The starting design was a nanobody modelled against the biotin carboxyl carrier protein subunit of acetyl-CoA carboxylase, with CDR2 and CDR3 resting on the target's strands and loops.

Target sequence: MTEIKASITGNVWKILVTVGQEVEEDDEVVILESMKMEIPIESPDDGTVAEIRISEGDAVKQGAVLVVLND

Starting nanobody: QVQLQESGGGLVQAGGSLRLSCTTSGFTSSIKIMSWFRQAPGEEREFVGAIFAGTGTTYYADSVKGRFTISRDNAKNTFYLQMNSLKTEDTAVYYCAALKRQRISKTYGDYWGQGTQVTVSS

Modelled complex:
Amino acid sequence: MTEIKASITGNVWKILVTVGQEVEEDDEVVILESMKMEIPIESPDDGTVAEIRISEGDAVKQGAVLVVLND
Amino acid sequence: QVQLQESGGGLVQAGGSLRLSCTTSGFTSSIKIMSWFRQAPGEEREFVGAIFAGTGTTYYADSVKGRFTISRDNAKNTFYLQMNSLKTEDTAVYYCAALKRQRISKTYGDYWGQGTQVTVSS
């Protein structure tokens, strides 16, 4: 089980995965917006998306868990 | 091998609409992102937008936001670019491109089509 976390404080702009989707290491899973910059959040490992804890438009802090993988 | 073919280009008056198609064949299950690019004469190829195959989430260049829409029909292995409120500066050869990785690129594609001409007259 792998937690994919926000690298910075920002807003959830786009969610690029769905529950049940297989992802590979370095796949982009979420795009955050911070200070008018688009910040892709990448998966650190291979896995299958088990849970998405955010919605588009949410504010998140650095370190917040965004997506959980079954690995 | 993935093969891409654009169609639907043509001449249209400013303010008009046009829909481009990109038909894919080959190992299409390997495609993670489909992108549209355009190139006007004497200019560099410009990113227009992309669609993520898994979620259907779309992403657009600022110059086309609100006017262009990317969509897909998985049953036909076809991706579309709906262009509305066209301007003369939208005149270009339009290309579809495909990426095998789920990492968006505004410059690169693993596979490219041959292009279709869109001409917007005033």

Numbering runs sequentially along each chain, without an antibody scheme. In CDR2, binder F52, T55 and T57 surrounded target L16, while the T58 backbone hydrogen-bonded to target K14 and Y59 reached target E38. In CDR3, binder Q102, R103 and I104 lay along an acidic surface formed by target D27, E28 and E42. All structures and binding effects here were computed, not measured.

## Variant 1: Q102→H

Binder Q102 hydrogen-bonded to target Q21 and the backbones of L16 and E28, lay against D27, and made a main-chain bond with E28. The binding outlook for Q102→H was likely very negative. No reliable pose emerged. A rigid imidazole probably could not reproduce the amide's bonding geometry.

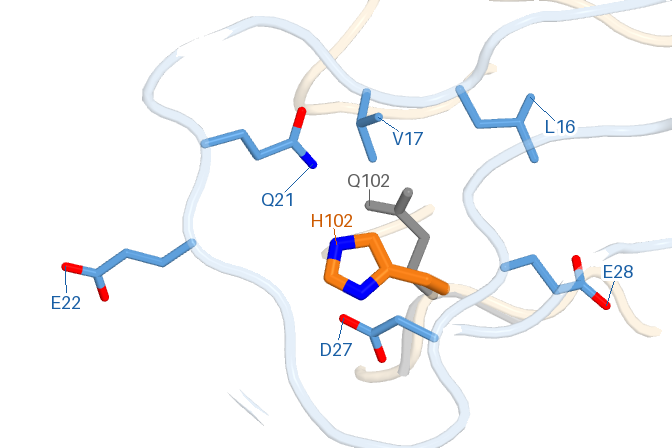
Q102→H overlaid on the earlier pose near target L16, Q21 and E28, with the old side chain gray, the new orange and target residues blue. Throughout, dashed lines are the polar contacts of just the one model drawn; some don't hold up in repeat predictions, and the text doesn't count them.

## Variant 2: Q102→M

Methionine replaced the same binder amide, which bonded to target L16, Q21 and E28. With Q102→M in place, predicted binding fell. The pose was uncertain, but a thioether, however flexible, presumably could not supply those hydrogen bonds.

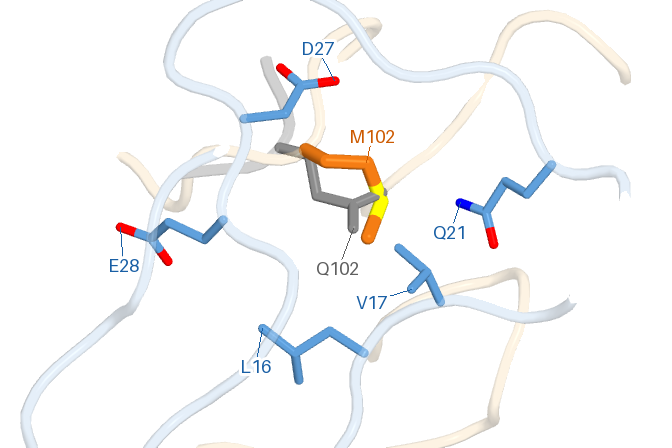
Q102→M beside target L16, Q21 and E28.

## Variant 3: R103→Y

Binder R103 rested against target E28 and formed a salt bridge with E42. The predicted consequence of R103→Y was greatly weakened binding. The model gave no dependable placement. Losing a positive charge among carboxylates was the likely cost.

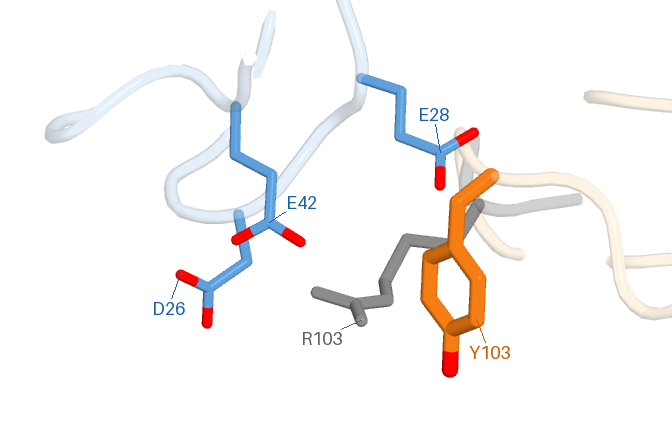
R103→Y overlaid near target D26, E28 and E42.

## Variant 4: T55→Y

Binder T55 touched the target loop at L16, V17 and T18. For T55→Y, the binding outlook was likely negative. New contacts could not be assigned. The ring may have been too bulky for a site holding a small, branched residue.

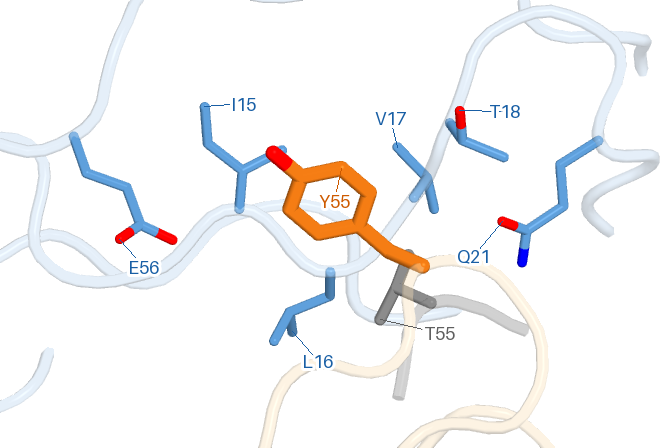
T55→Y beside target L16, V17 and T18.

## Variant 5: F52→P

Binder F52 laid its ring against target L16. With F52→P in place, predicted binding fell sharply. The complex was poorly defined. Proline probably gave up hydrophobic contact and may also have distorted CDR2.

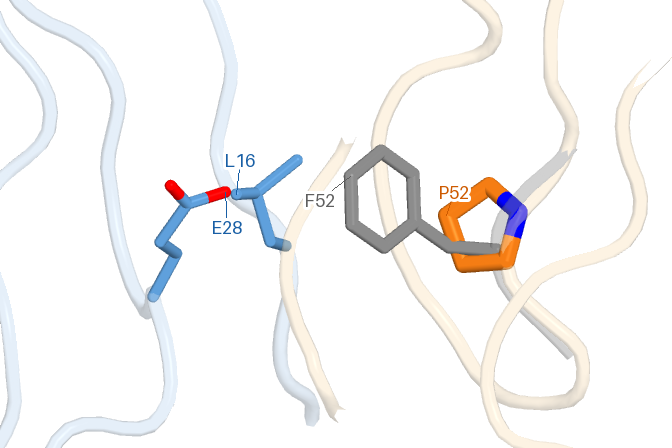
F52→P overlaid near target L16 and E28.

## Variant 6: Q102→Y

Tyrosine replaced the binder glutamine that linked target Q21 with the L16 and E28 backbones. The computed consequence was much weaker binding. No convincing pose resulted. As with histidine, a ring seemed ill suited to bonding so near the target's main chain.

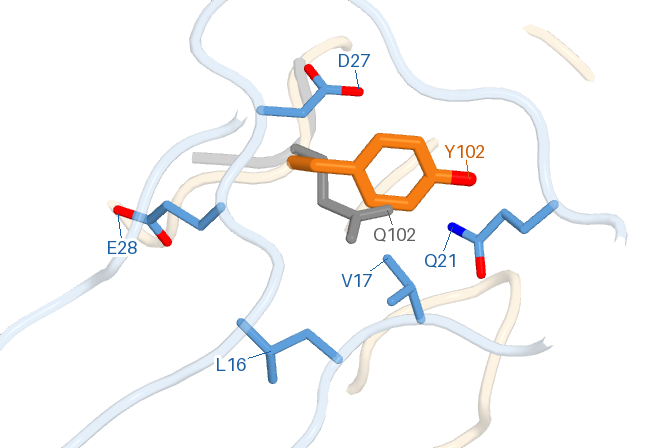
Q102→Y overlaid near target L16, Q21 and E28.

## Variant 7: T57→L

Binder T57 touched target K14 and L16 and hydrogen-bonded to the I15 backbone. The binding outlook for T57→L was likely negative. Its placement was unresolved. Leucine lacks a hydroxyl and adds bulk, and either could have been responsible.

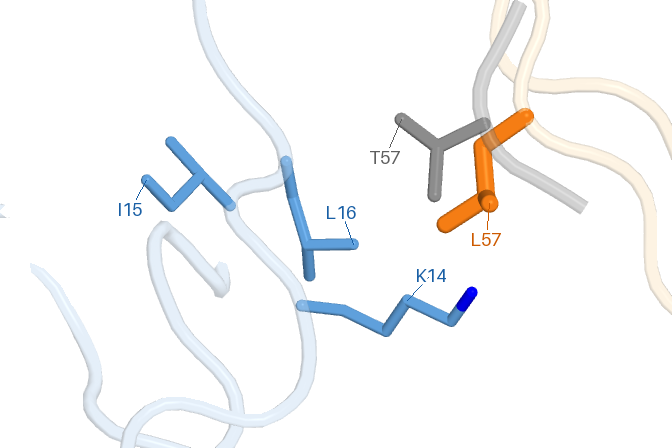
T57→L beside target K14, I15 and L16.

## Variant 8: M34→V

Binder M34, in CDR1, had no consistent contact with the target. With M34→V in place, predicted binding stayed about level. Valine made no lasting contact either, which probably explained the indifference, although binder R103 gained a hydrogen bond to the target D26 backbone. The edit was not kept.

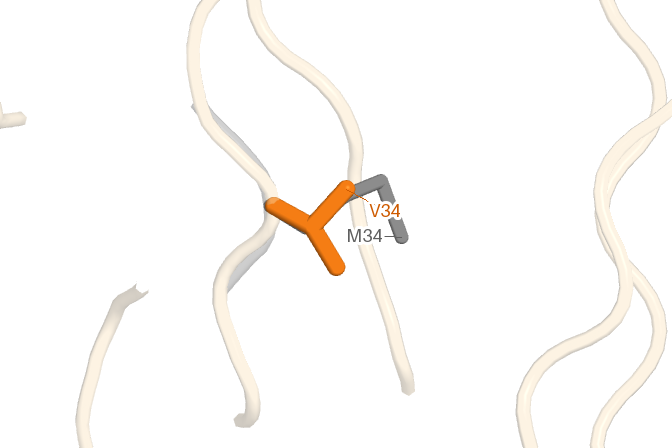
M34→V, with no target residue close enough to draw.

## Variant 9: Y59→H

Binder Y59 leaned on target E38 and hydrogen-bonded to it. The predicted consequence of Y59→H was severely weakened binding. There was no trustworthy pose. The shorter histidine may have failed to reach the carboxylate while also offering less packing surface.

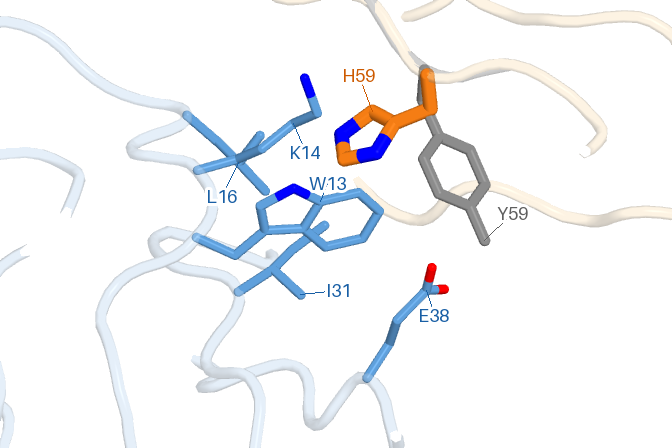
Y59→H overlaid near target W13, K14 and E38.

## Variant 10: Q102→D

Aspartate replaced binder Q102, which sat against target D27 and bonded to the L16 and E28 backbones. The binding outlook was likely very negative. Contacts remained uncertain. A carboxylate cannot donate hydrogen bonds to backbone carbonyls, and the acidic neighbours probably repelled it.

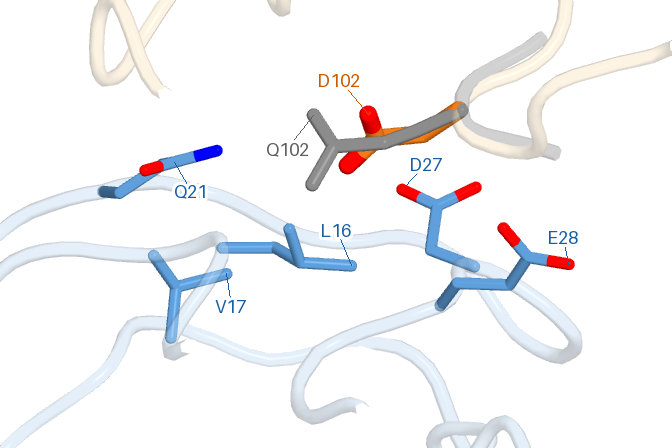
Q102→D overlaid near target L16, D27 and E28.

## Variant 11: F52→Y

This edit added a hydroxyl to binder F52, the ring touching target L16. With F52→Y in place, computed binding held roughly steady. Y52 kept that contact and hydrogen-bonded to target E28, but binder T57 lost its bond to the target I15 backbone. The two changes may have cancelled, and F52 stayed.

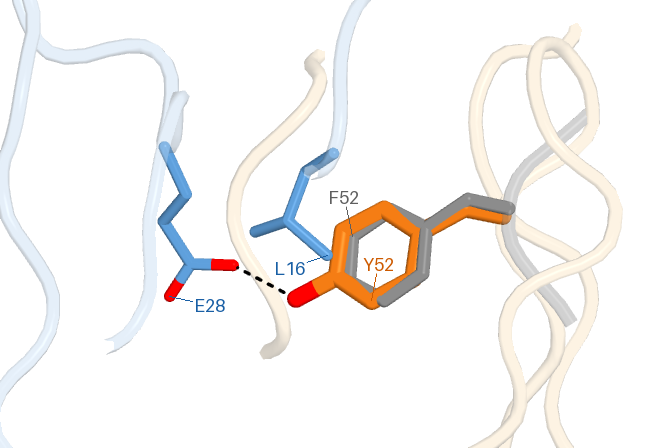
F52→Y beside target L16 and E28.

## Variant 12: I104→K

Binder I104 hydrogen-bonded through its backbone to target E28. The expected consequence of I104→K was far weaker binding. No reliable pose was found. Lysine has the same backbone, so the known contact did not explain the loss.

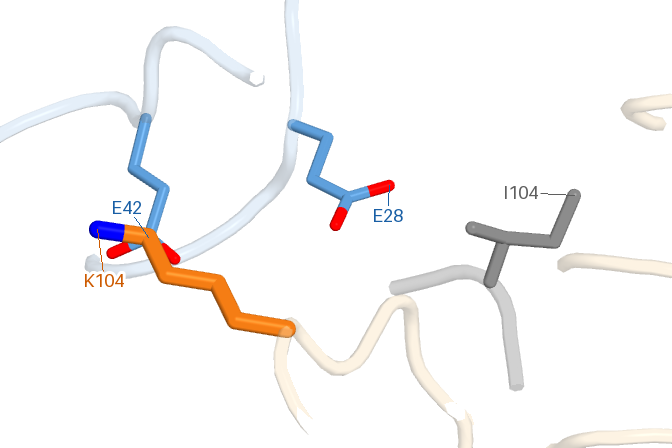
I104→K overlaid near target E28 and E42.

## Variant 13: Q102→N

This edit removed one methylene from binder Q102, whose amide bonded to target L16, Q21 and E28. The binding outlook was likely positive, and the variant displaced the start as the running best. N102 lost the Q21 bond but kept those to the L16 and E28 backbones, along with the D27 contact. Binder R103 gained a bond to the target D26 backbone, though that had also appeared with M34→V without evident benefit. More plausibly, the shorter amide held the main-chain bonds with less flexibility to lose.

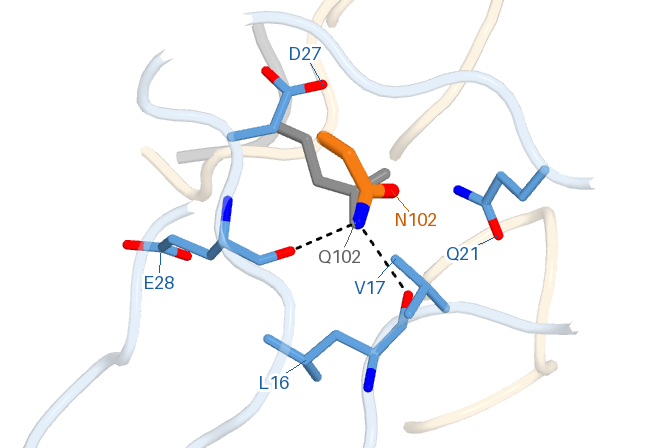
Q102→N beside target L16, Q21, D27 and E28.

## Variant 14: R103→Y

With N102 carried forward, binder R103 touched target E28, bonded to the D26 backbone and paired with E42. Once R103→Y was in place, predicted binding dropped steeply. The pose was again indeterminate, and the result suggested that the charge mattered in both backgrounds.

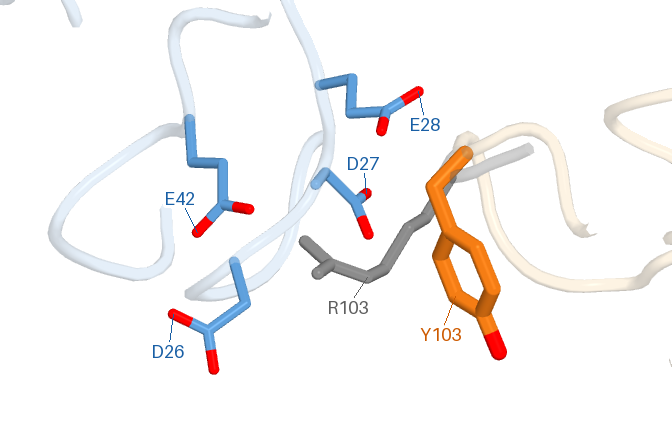
R103→Y overlaid near target D26, D27, E28 and E42.

## Variant 15: R103→K

Lysine replaced the same binder arginine, which contacted target D26, E28 and E42. The predicted consequence was strengthened binding, making Q102→N/R103→K the running best. K103 retained the E28 packing and E42 salt bridge but dropped the D26 bond. Charge therefore seemed to be the requirement, though the contacts did not show why lysine did better.

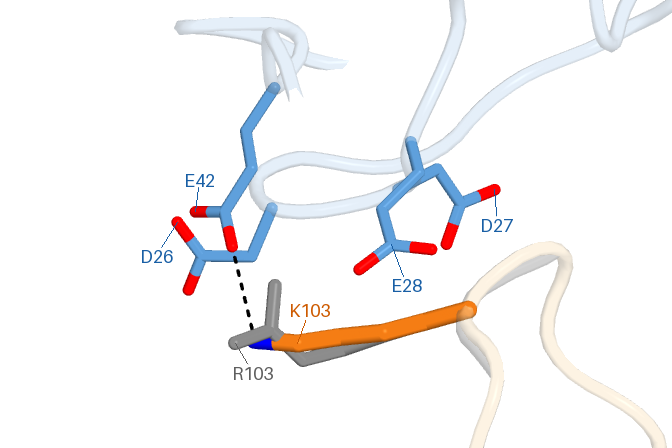
R103→K beside target D26, E28 and E42.

## Variant 16: R101→Y

In the running best, binder R101 of CDR3 lay against target E24 and formed a salt bridge with it. The binding outlook for R101→Y was likely very negative. The binder could not be placed with confidence. A neutral ring presumably forfeited the attraction to this acidic loop.

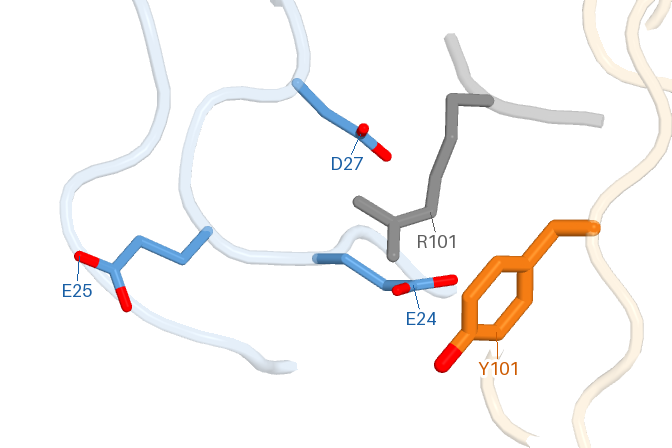
R101→Y overlaid near target E24, E25 and D27.

## Variant 17: I104→R

Arginine replaced binder I104, whose backbone bonded to target E28. With I104→R in place, modelled binding fell a long way. No clear pose emerged to explain it. Both cations had now fared badly here despite the nearby acids, perhaps because isoleucine helped shape CDR3.

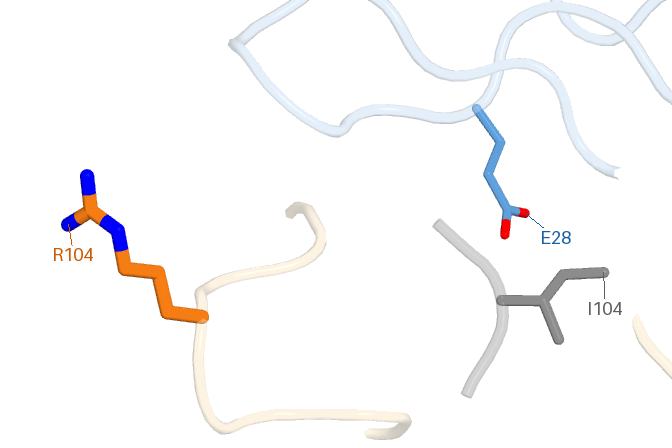
I104→R overlaid near target E28.

## Variant 18: F52→W

Tryptophan replaced binder F52 against target L16. The computed consequence was stronger binding, and F52→W joined the running best. W52 still touched L16, with no new partner. The broader indole probably covered the leucine more fully.

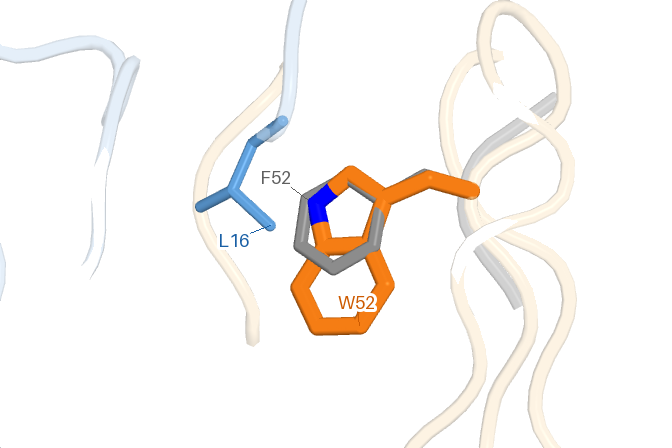
F52→W beside target L16.

## Variant 19: T55→V

Binder T55 now contacted target L16 and V17. The binding outlook for T55→V was likely positive, and the edit was carried forward. V55 kept both contacts. Exchanging a hydroxyl for a methyl preserved the branched shape and probably suited these nonpolar neighbours better.

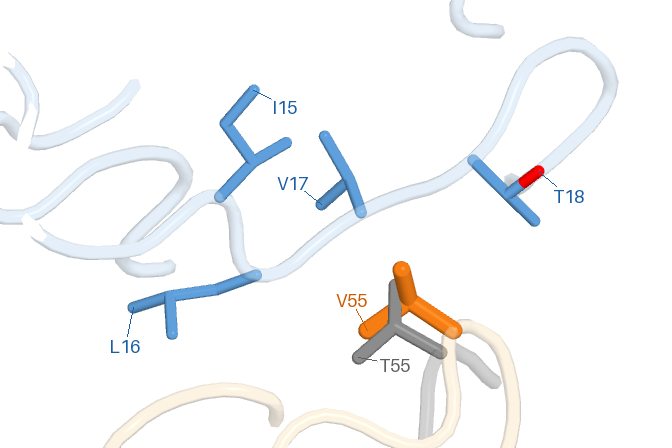
T55→V beside target L16, V17 and T18.

## The overall best design

The best design carried F52→W/T55→V/Q102→N/R103→K. It was predicted to bind far better than the start, with a confidently modelled interface.

Final nanobody: QVQLQESGGGLVQAGGSLRLSCTTSGFTSSIKIMSWFRQAPGEEREFVGAIWAGVGTTYYADSVKGRFTISRDNAKNTFYLQMNSLKTEDTAVYYCAALKRNKISKTYGDYWGQGTQVTVSS

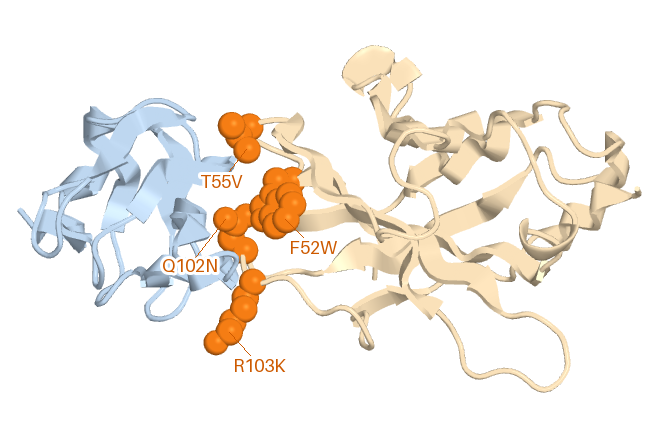
The whole final complex, with the target pale blue, the binder pale orange and side chains differing from the start as orange spheres.

## What this target wants

In CDR2, the predictions favored nonpolar cover for target L16, from a large aromatic at binder position 52 and a small, branched side chain at 55. They also favored keeping binder T57 and Y59, which hydrogen-bonded to the target I15 backbone and E38 respectively.

In CDR3, they favored a short, neutral amide at 102 to engage the target's L16 and E28 backbones. Positive charges flanked it, with binder R101 pairing with target E24 and D27 in the final model, and binder K103 with target E42. Position 104, bonded through its backbone to target E28, fared best as isoleucine.

The predictions disfavored proline at binder position 52, bulkier residues at 55 and 57, histidine at 59, tyrosine at 101 or 103, and rings, methionine or an acid at 102. Even on this acidic surface, positive charge was not favored everywhere: it suited 101 and 103 but was costly at 104.